A tyrosine projects from the loop at the N terminus of the target, a superoxide dismutase copper/zinc binding domain-containing protein from Megamimivirinae. Together with a nearby pair of phenylalanines, it gives the site an aromatic stretch that lies beside several β-strands. The binder is a helical miniprotein of 65 residues.

Target sequence: MSRYDFFNVVTAVCQLDKPHDYGYAIFTQLPDCTEIQFHLKNLPPGKHGCHIHKSGDRRNGCTSMGPHFNPFNGIHKDVNKQHNHLGDLGNIIVNNNGECNEIICVKYLPLTGPNQIIGRGLVVHEKEDDLGMTNHPDSKTTGNSGDRIACGIIAYLN

Starting binder sequence: VSAAGLKRLDELIRIAEKNLGDGSWDTRTLRKNRKVAETDDDEEEFMEFLRMARRFLMRRIRLRQ

Modelled complex:
Amino acid sequence: MSRYDFFNVVTAVCQLDKPHDYGYAIFTQLPDCTEIQFHLKNLPPGKHGCHIHKSGDRRNGCTSMGPHFNPFNGIHKDVNKQHNHLGDLGNIIVNNNGECNEIICVKYLPLTGPNQIIGRGLVVHEKEDDLGMTNHPDSKTTGNSGDRIACGIIAYLN
Amino acid sequence: VSAAGLKRLDELIRIAEKNLGDGSWDTRTLRKNRKVAETDDDEEEFMEFLRMARRFLMRRIRLRQ
């Protein structure tokens, strides 16, 4: 029995390189959350919906990545909300220099196992995610976030 | 544990605070372990923990950069 808590943890990276280089995100599976460190660039200033999509298929750019990852039949909501899509990460904030360096903690975002996000797509959207909170017909599915402007495949980091 | 060992753990806590933040899981966990170490007489296990914690912490900091 260890008297001390400290672990080797699983980590992942997503280079958002479609259609251009928008930087990367680092995922760290800690005991109480998966931490996401954004290192994004070349994005329009403002709020952008950010989601994990079901597939890493990039044959048609970001469009082929499919819908939000939703293995538990949730409804689109903000990050960490009960019964949301597993892939719902809320909004990221891009500063006036086109950069996002935020860190968020996602209470359940597995890097291993049947619901792992490895091999799936991380997507930044054109518009602010309304978090499922408006009367727009797309609010409860995509958050009315508009087009997919940056994406990449989530891979294990060595 | 020894006073020298606790000094080394305090150095790791300062490094975690500066580079990862006072509220980070890393910093909070090191502080919890600091309390455990104060009443632990197993120097060998403590030194192994320090070695593993330092390696983990340096990697965490590198990934943040």

All structures here are computed, and every statement about binding is a prediction drawn from a modeled interface, not a measurement.

At the outset, the binder's second and third helices flank the target's loop from R3 to F7, and the end of the third helix reaches the strands around target E35. Each design is compared with the parent sequence, meaning the best one found up to that point.

With R to M at position 64, predicted binding goes down. In the parent, this arginine at the end of the third helix forms a salt bridge with target E35 and lies against Q37 and I103. Methionine offers a long, flexible chain without the charge, and the variant cannot be placed on the target with confidence. The lost ion pair is a likely cause.

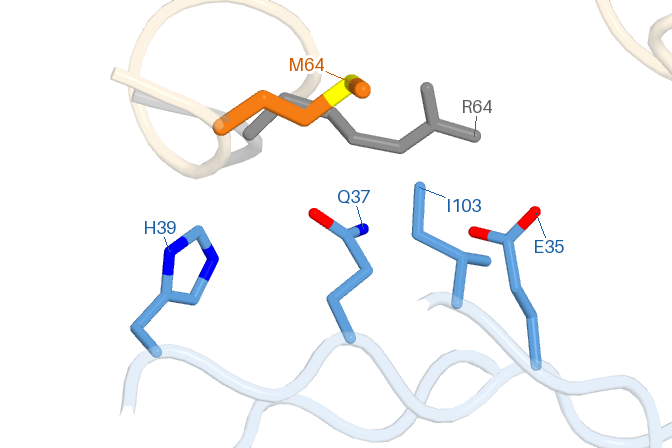
R to M at position 64 beside target E35, Q37, H39 and I103, with the old side chain in gray, the new one in orange and target residues in blue. Dashes in these pictures mark polar contacts in a single prediction; some don't hold up in repeat predictions, and the text doesn't count them.

The design combining R to K at position 28 with R to Q at position 60 is predicted to bind far less strongly than the parent sequence. Binder R28, in the second helix, pairs with target D32, while R60, in the third, pairs with E35. Lysine keeps the first charge and glutamine removes the second, but no reliable pose emerges and the two effects cannot be separated.

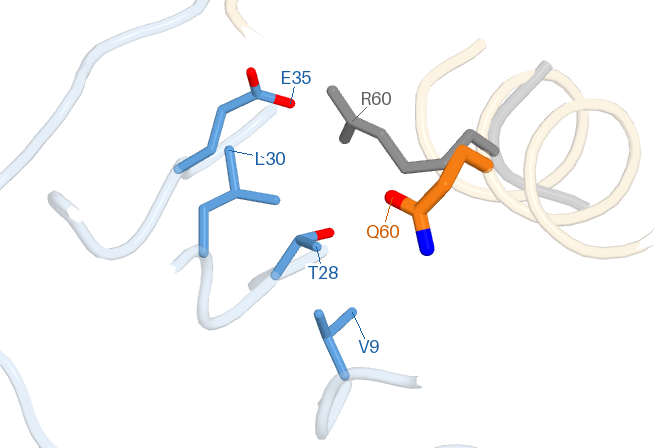
R to Q at position 60, overlaid on the parent's pose, with target V9, T28, L30 and E35.

Predicted affinity for the design with D to W at position 40 and R to K at position 60 falls sharply. Binder D40, in the loop between the two helices, makes a salt bridge with target R3 and a hydrogen bond to Y4, an arrangement that a bulky, neutral indole is unlikely to reproduce. Lysine at 60 stays positive but is shorter than arginine. The placement is uncertain, and either swap could be responsible.

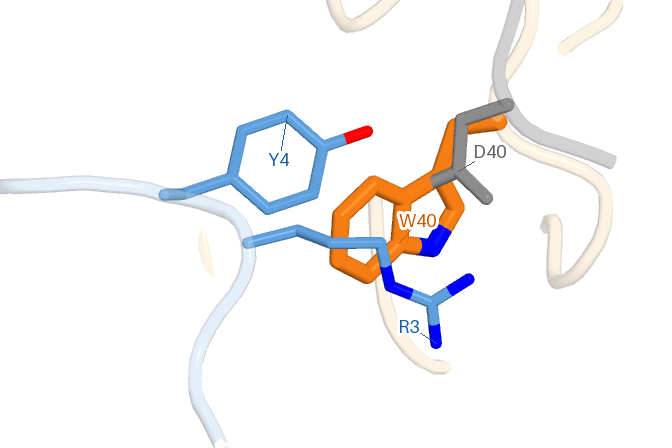
D to W at position 40, overlaid on the parent's pose, with target R3 and Y4.

For R to M at position 60, modeled binding deteriorates greatly relative to the parent. Here the arginine that pairs with target E35 is changed alone, and that is enough to leave the complex without a dependable pose. A long hydrophobic chain apparently cannot stand in for the guanidinium group.

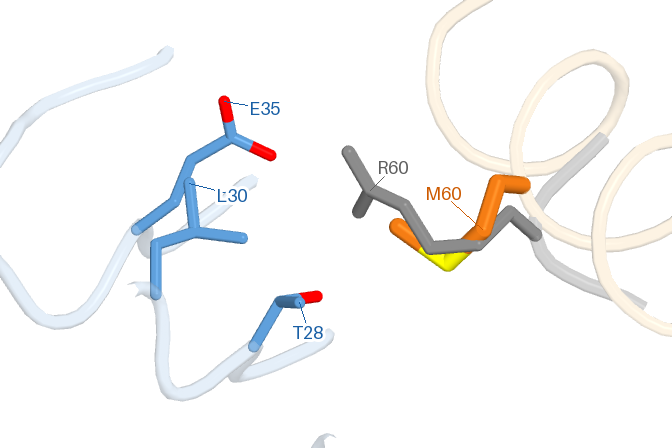
R to M at position 60, with target T28, L30 and E35.

With D to Q at position 26 and F to V at position 49, computed binding drops steeply. Binder D26 only grazes target F6, whereas F49, in the third helix, rests against both Y4 and F6. A small valine would plausibly leave a gap between those rings, although the paired swaps and an unreliable pose leave this unproven.

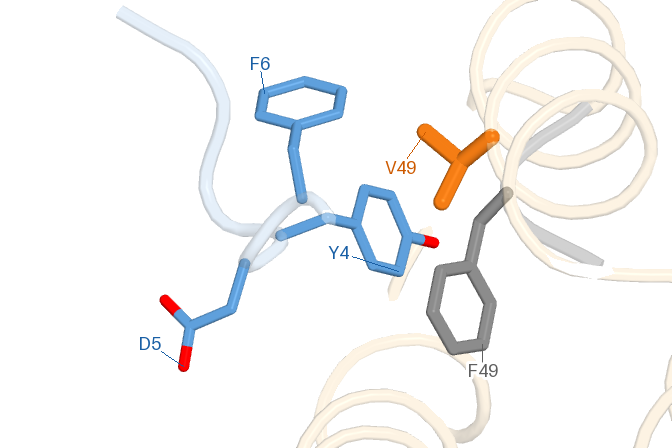
F to V at position 49, with target Y4, D5 and F6.

The design with E to A at position 45 is expected to bind about as strongly as the parent sequence. This third-helix glutamate forms a salt bridge with target R3, hydrogen-bonds to its backbone and leans on Y4, while alanine merely brushes Y4. These contacts seem dispensable, perhaps because binder D40 also pairs with R3. With no clear gain, the swap is not kept.

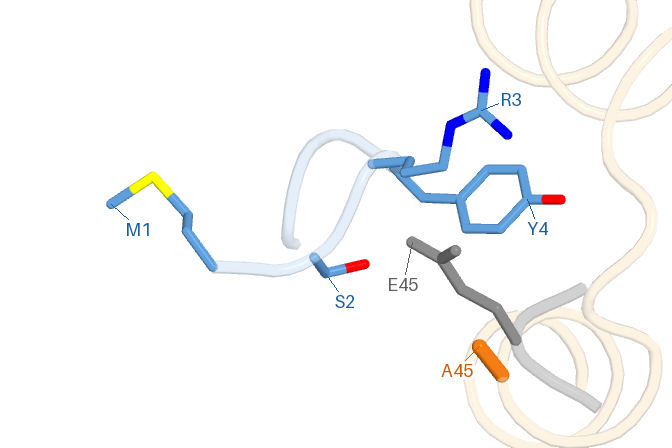
E to A at position 45, with target M1, S2, R3 and Y4.

Predicted affinity for the design with S to D at position 24 goes down by a wide margin. The serine sits in the loop before the second helix and has no lasting contact with the target, yet the aspartate variant has no trustworthy pose. The contacts do not explain this result.

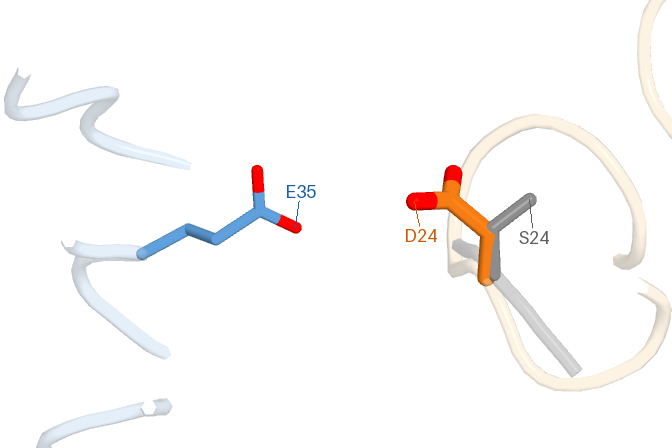
S to D at position 24, overlaid on the parent's pose, with target E35.

For F to Y at position 56, modeled binding improves on the parent. The phenylalanine, in the third helix, touches target F6, F7, N8 and V9, while the tyrosine settles on F7 and V9 alone. The second helix adjusts too: binder T29 and L30 gain target F7, and W25 gains V9, while W25 and T29 lose F6 and T29 loses D5. The added hydroxyl has no identified partner, so the benefit may come from this repacking around F7. This design becomes the parent sequence.

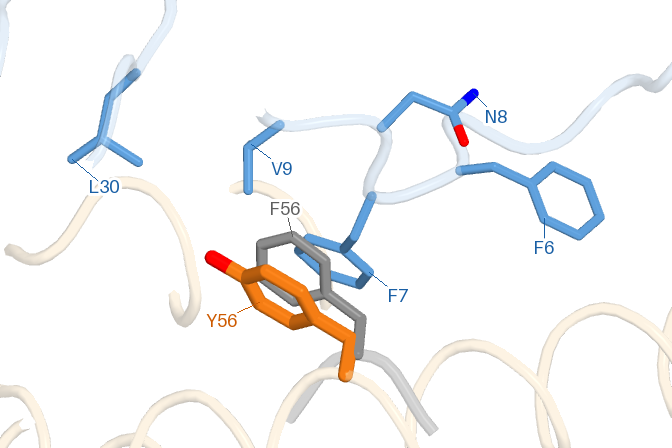
F to Y at position 56, with target F6, F7, N8, V9 and L30.

With V to L at position 36 and R to M at position 59, predicted binding weakens. In the second helix, leucine keeps the valine's contact with target Y4 but loses R3. In the third, R59 hydrogen-bonds to target T11 and the backbone of N158, whereas methionine only skims V9 and T11. Binder F49 also loses target F6, among other shifts. The missing hydrogen bonds may matter, but neither swap is tested alone.

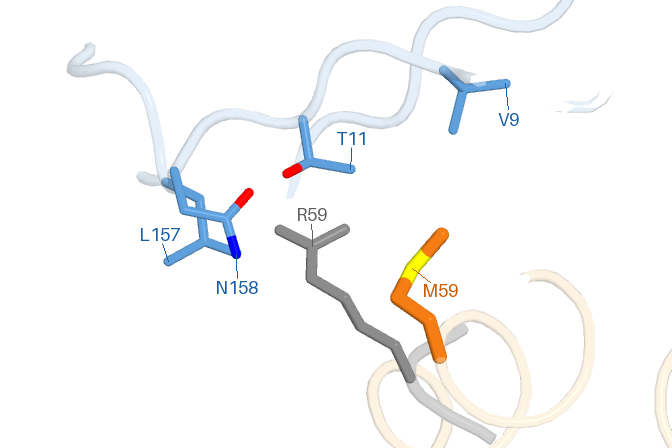
R to M at position 59, with target V9, T11, L157 and N158.

The design with R to Y at position 60 is predicted to bind much less strongly than the parent sequence. Tyrosine can donate a hydrogen bond but cannot replace the salt bridge to target E35, and the pose is again uncertain. Every design lacking R60 has fared badly, including the two that change nothing else, which suggests that both the charge and the reach of arginine suit this spot.

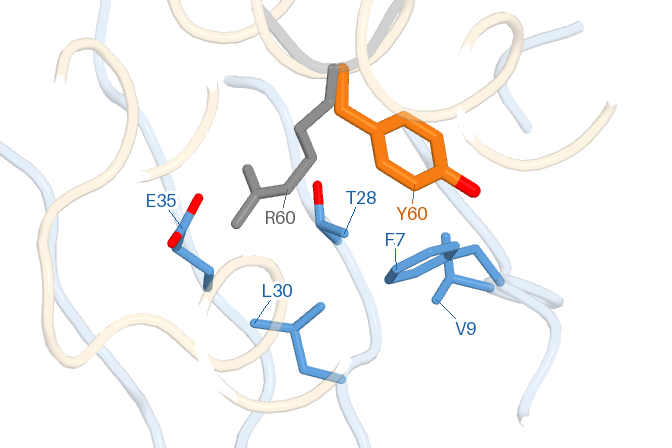
R to Y at position 60, overlaid on the parent's pose, with target F7, V9, T28, L30 and E35.

Predicted affinity for the design with N to L at position 33 declines. The asparagine, in the second helix, lies against target Y4 and D5 and hydrogen-bonds to the D5 backbone. Leucine instead touches Y4, F6 and F7, and binder W25 and T29 regain F6. However, the hydrogen bond disappears, as do the salt bridge from binder K32 to D5 and the packing of V36 on Y4 and D40 on R3. Extra hydrophobic contact seems not to repay the loss of a polar anchor on the loop.

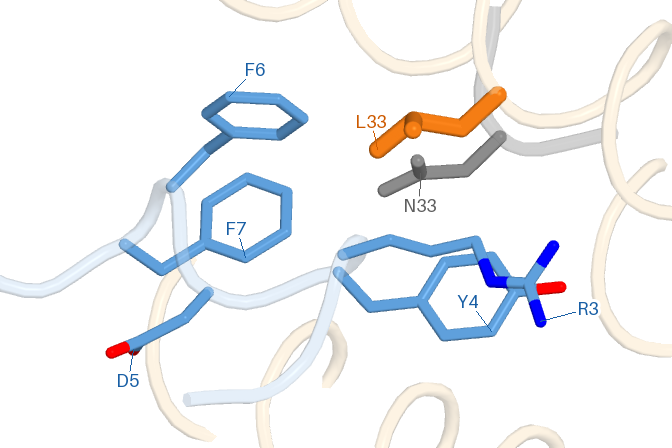
N to L at position 33, with target R3, Y4, D5, F6 and F7.

For Y to W at position 56, modeled binding is poorer than the parent's. Tryptophan keeps target F7 and V9 and extends to T28. Meanwhile binder W25 loses V9, and L63 loses both its contact with target I26 and its backbone hydrogen bond to H39. The larger ring may push the end of the third helix away from the strands.

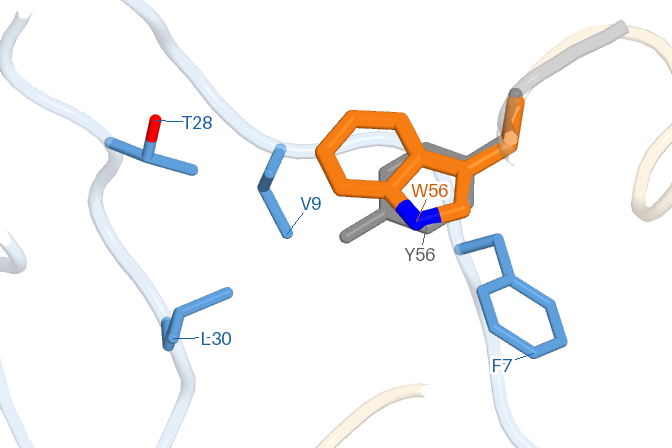
Y to W at position 56, with target F7, V9, T28 and L30.

With N to K at position 33 and Y to I at position 56, computed binding goes down heavily. The design gives up both the amide that binds the target D5 backbone and the flat ring that covers F7 and V9. Either loss could hurt, and the model offers no convincing pose from which to judge.

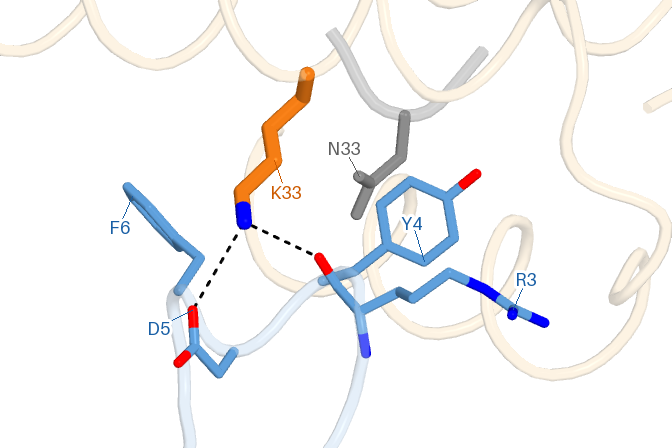
N to K at position 33, with target R3, Y4, D5 and F6.

The design combining K to P at position 32 with V to M at position 36 is expected to bind far more weakly than the parent sequence. Proline ends the salt bridge to target D5 and makes no stable contact of its own. Methionine barely reaches R3, where valine packs against both R3 and Y4. Binder N33 also loses its packing on D5, and M52 loses F6. Proline inside a helix commonly distorts it, though its share of the loss is not isolated.

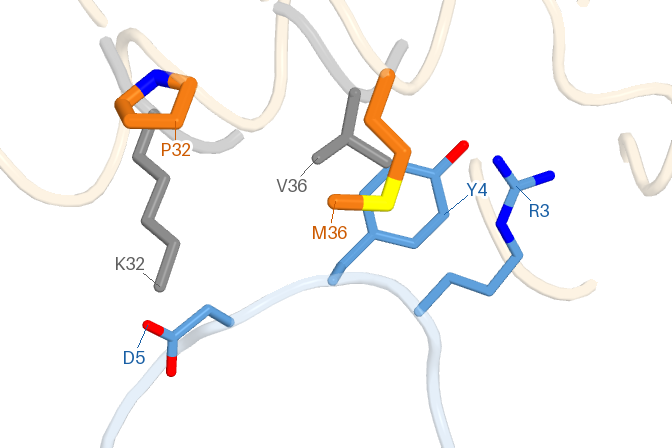
V to M at position 36 and K to P at position 32, with target R3, Y4 and D5.

Predicted affinity for the design with W to Y at position 25 and M to L at position 52 goes up. In the second helix, tyrosine retains the tryptophan's contacts with target F7, L30 and P31 but lets go of V9. In the third, leucine rests on target F6 as methionine does, and elsewhere binder K32 adds packing against D5. A smaller ring or a less flexible aliphatic chain may fit more neatly, but the contacts do not single out either. Both swaps enter the parent sequence.

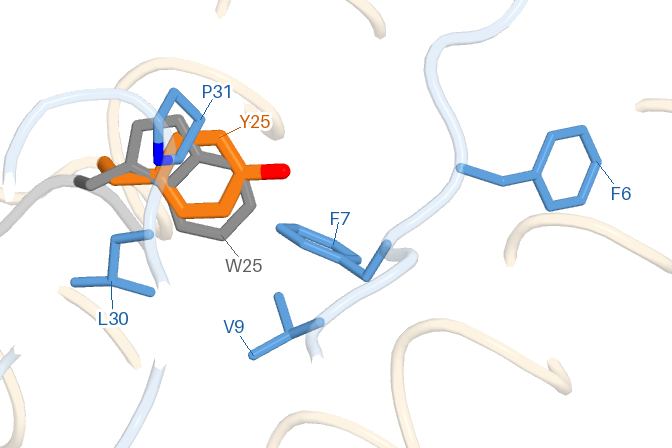
W to Y at position 25, with target F6, F7, V9, L30 and P31.

For E to L at position 48, modeled binding improves relative to the parent. The glutamate, in the third helix, scarcely meets target F6, whereas leucine packs against it, and binder D40 gains packing on Y4. A nonpolar side chain is a natural partner for a phenyl ring, and with F49 and L52 it probably shelters F6 more fully. The swap is carried forward.

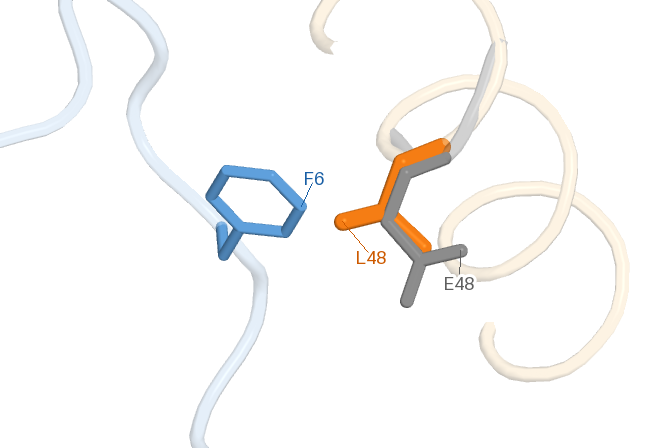
E to L at position 48, with target F6.

With Y to Q at position 25 and Y to F at position 56, predicted binding falls a long way, and no confident placement is found. Glutamine removes the ring lying on target F7, L30 and P31, while phenylalanine removes the hydroxyl from the ring on F7 and V9. The starting binder accommodates F56, which casts suspicion on the glutamine, but the earlier preference for Y56 suggests that both may contribute.

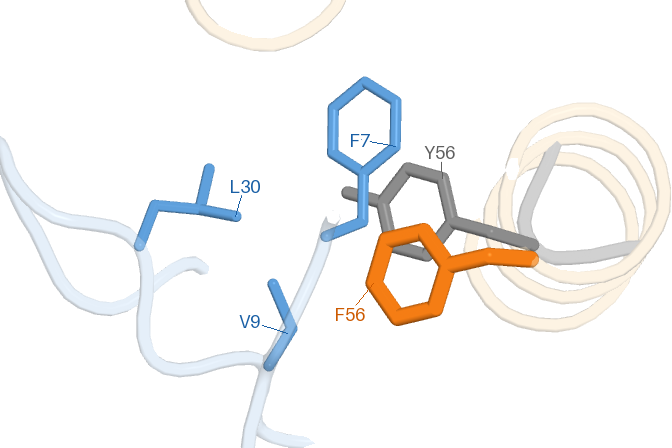
Y to F at position 56, overlaid on the parent's pose, with target F7, V9 and L30.

The best design overall carries W to Y at position 25, E to L at position 48, M to L at position 52 and F to Y at position 56. It is predicted to bind far better than the starting binder, and its interface is modeled with confidence.

Final binder sequence: VSAAGLKRLDELIRIAEKNLGDGSYDTRTLRKNRKVAETDDDEEEFMLFLRLARRYLMRRIRLRQ

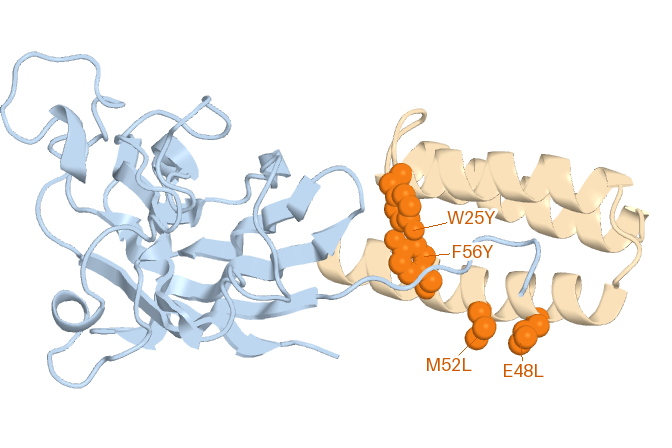
The final complex, with the target in pale blue, the binder in pale orange and the side chains that differ from the start as orange spheres.

The predictions favor a binder that encloses the target's aromatic loop in well-fitted hydrophobic side chains. Binder L48, F49 and L52 cover target F6, with F49 also meeting Y4 and F7. Aromatic rings at binder positions 25 and 56 flank F7, and tyrosine at 56 does better than either phenylalanine or tryptophan.

Around this core, the models favor polar anchors: arginines at binder positions 60 and 64 for target E35, and asparagine at 33 for the D5 backbone. Binder R28, K32, D40 and R59 supply further salt bridges or hydrogen bonds, although they are changed only alongside other swaps, and E45 appears expendable. The predictions argue against trading the E35 or D5 anchors for hydrophobic residues, enlarging the ring at 56 and placing aspartate at 24. Less certainly, they also disfavor proline in the second helix and the loss of an aromatic ring at 25 or 49.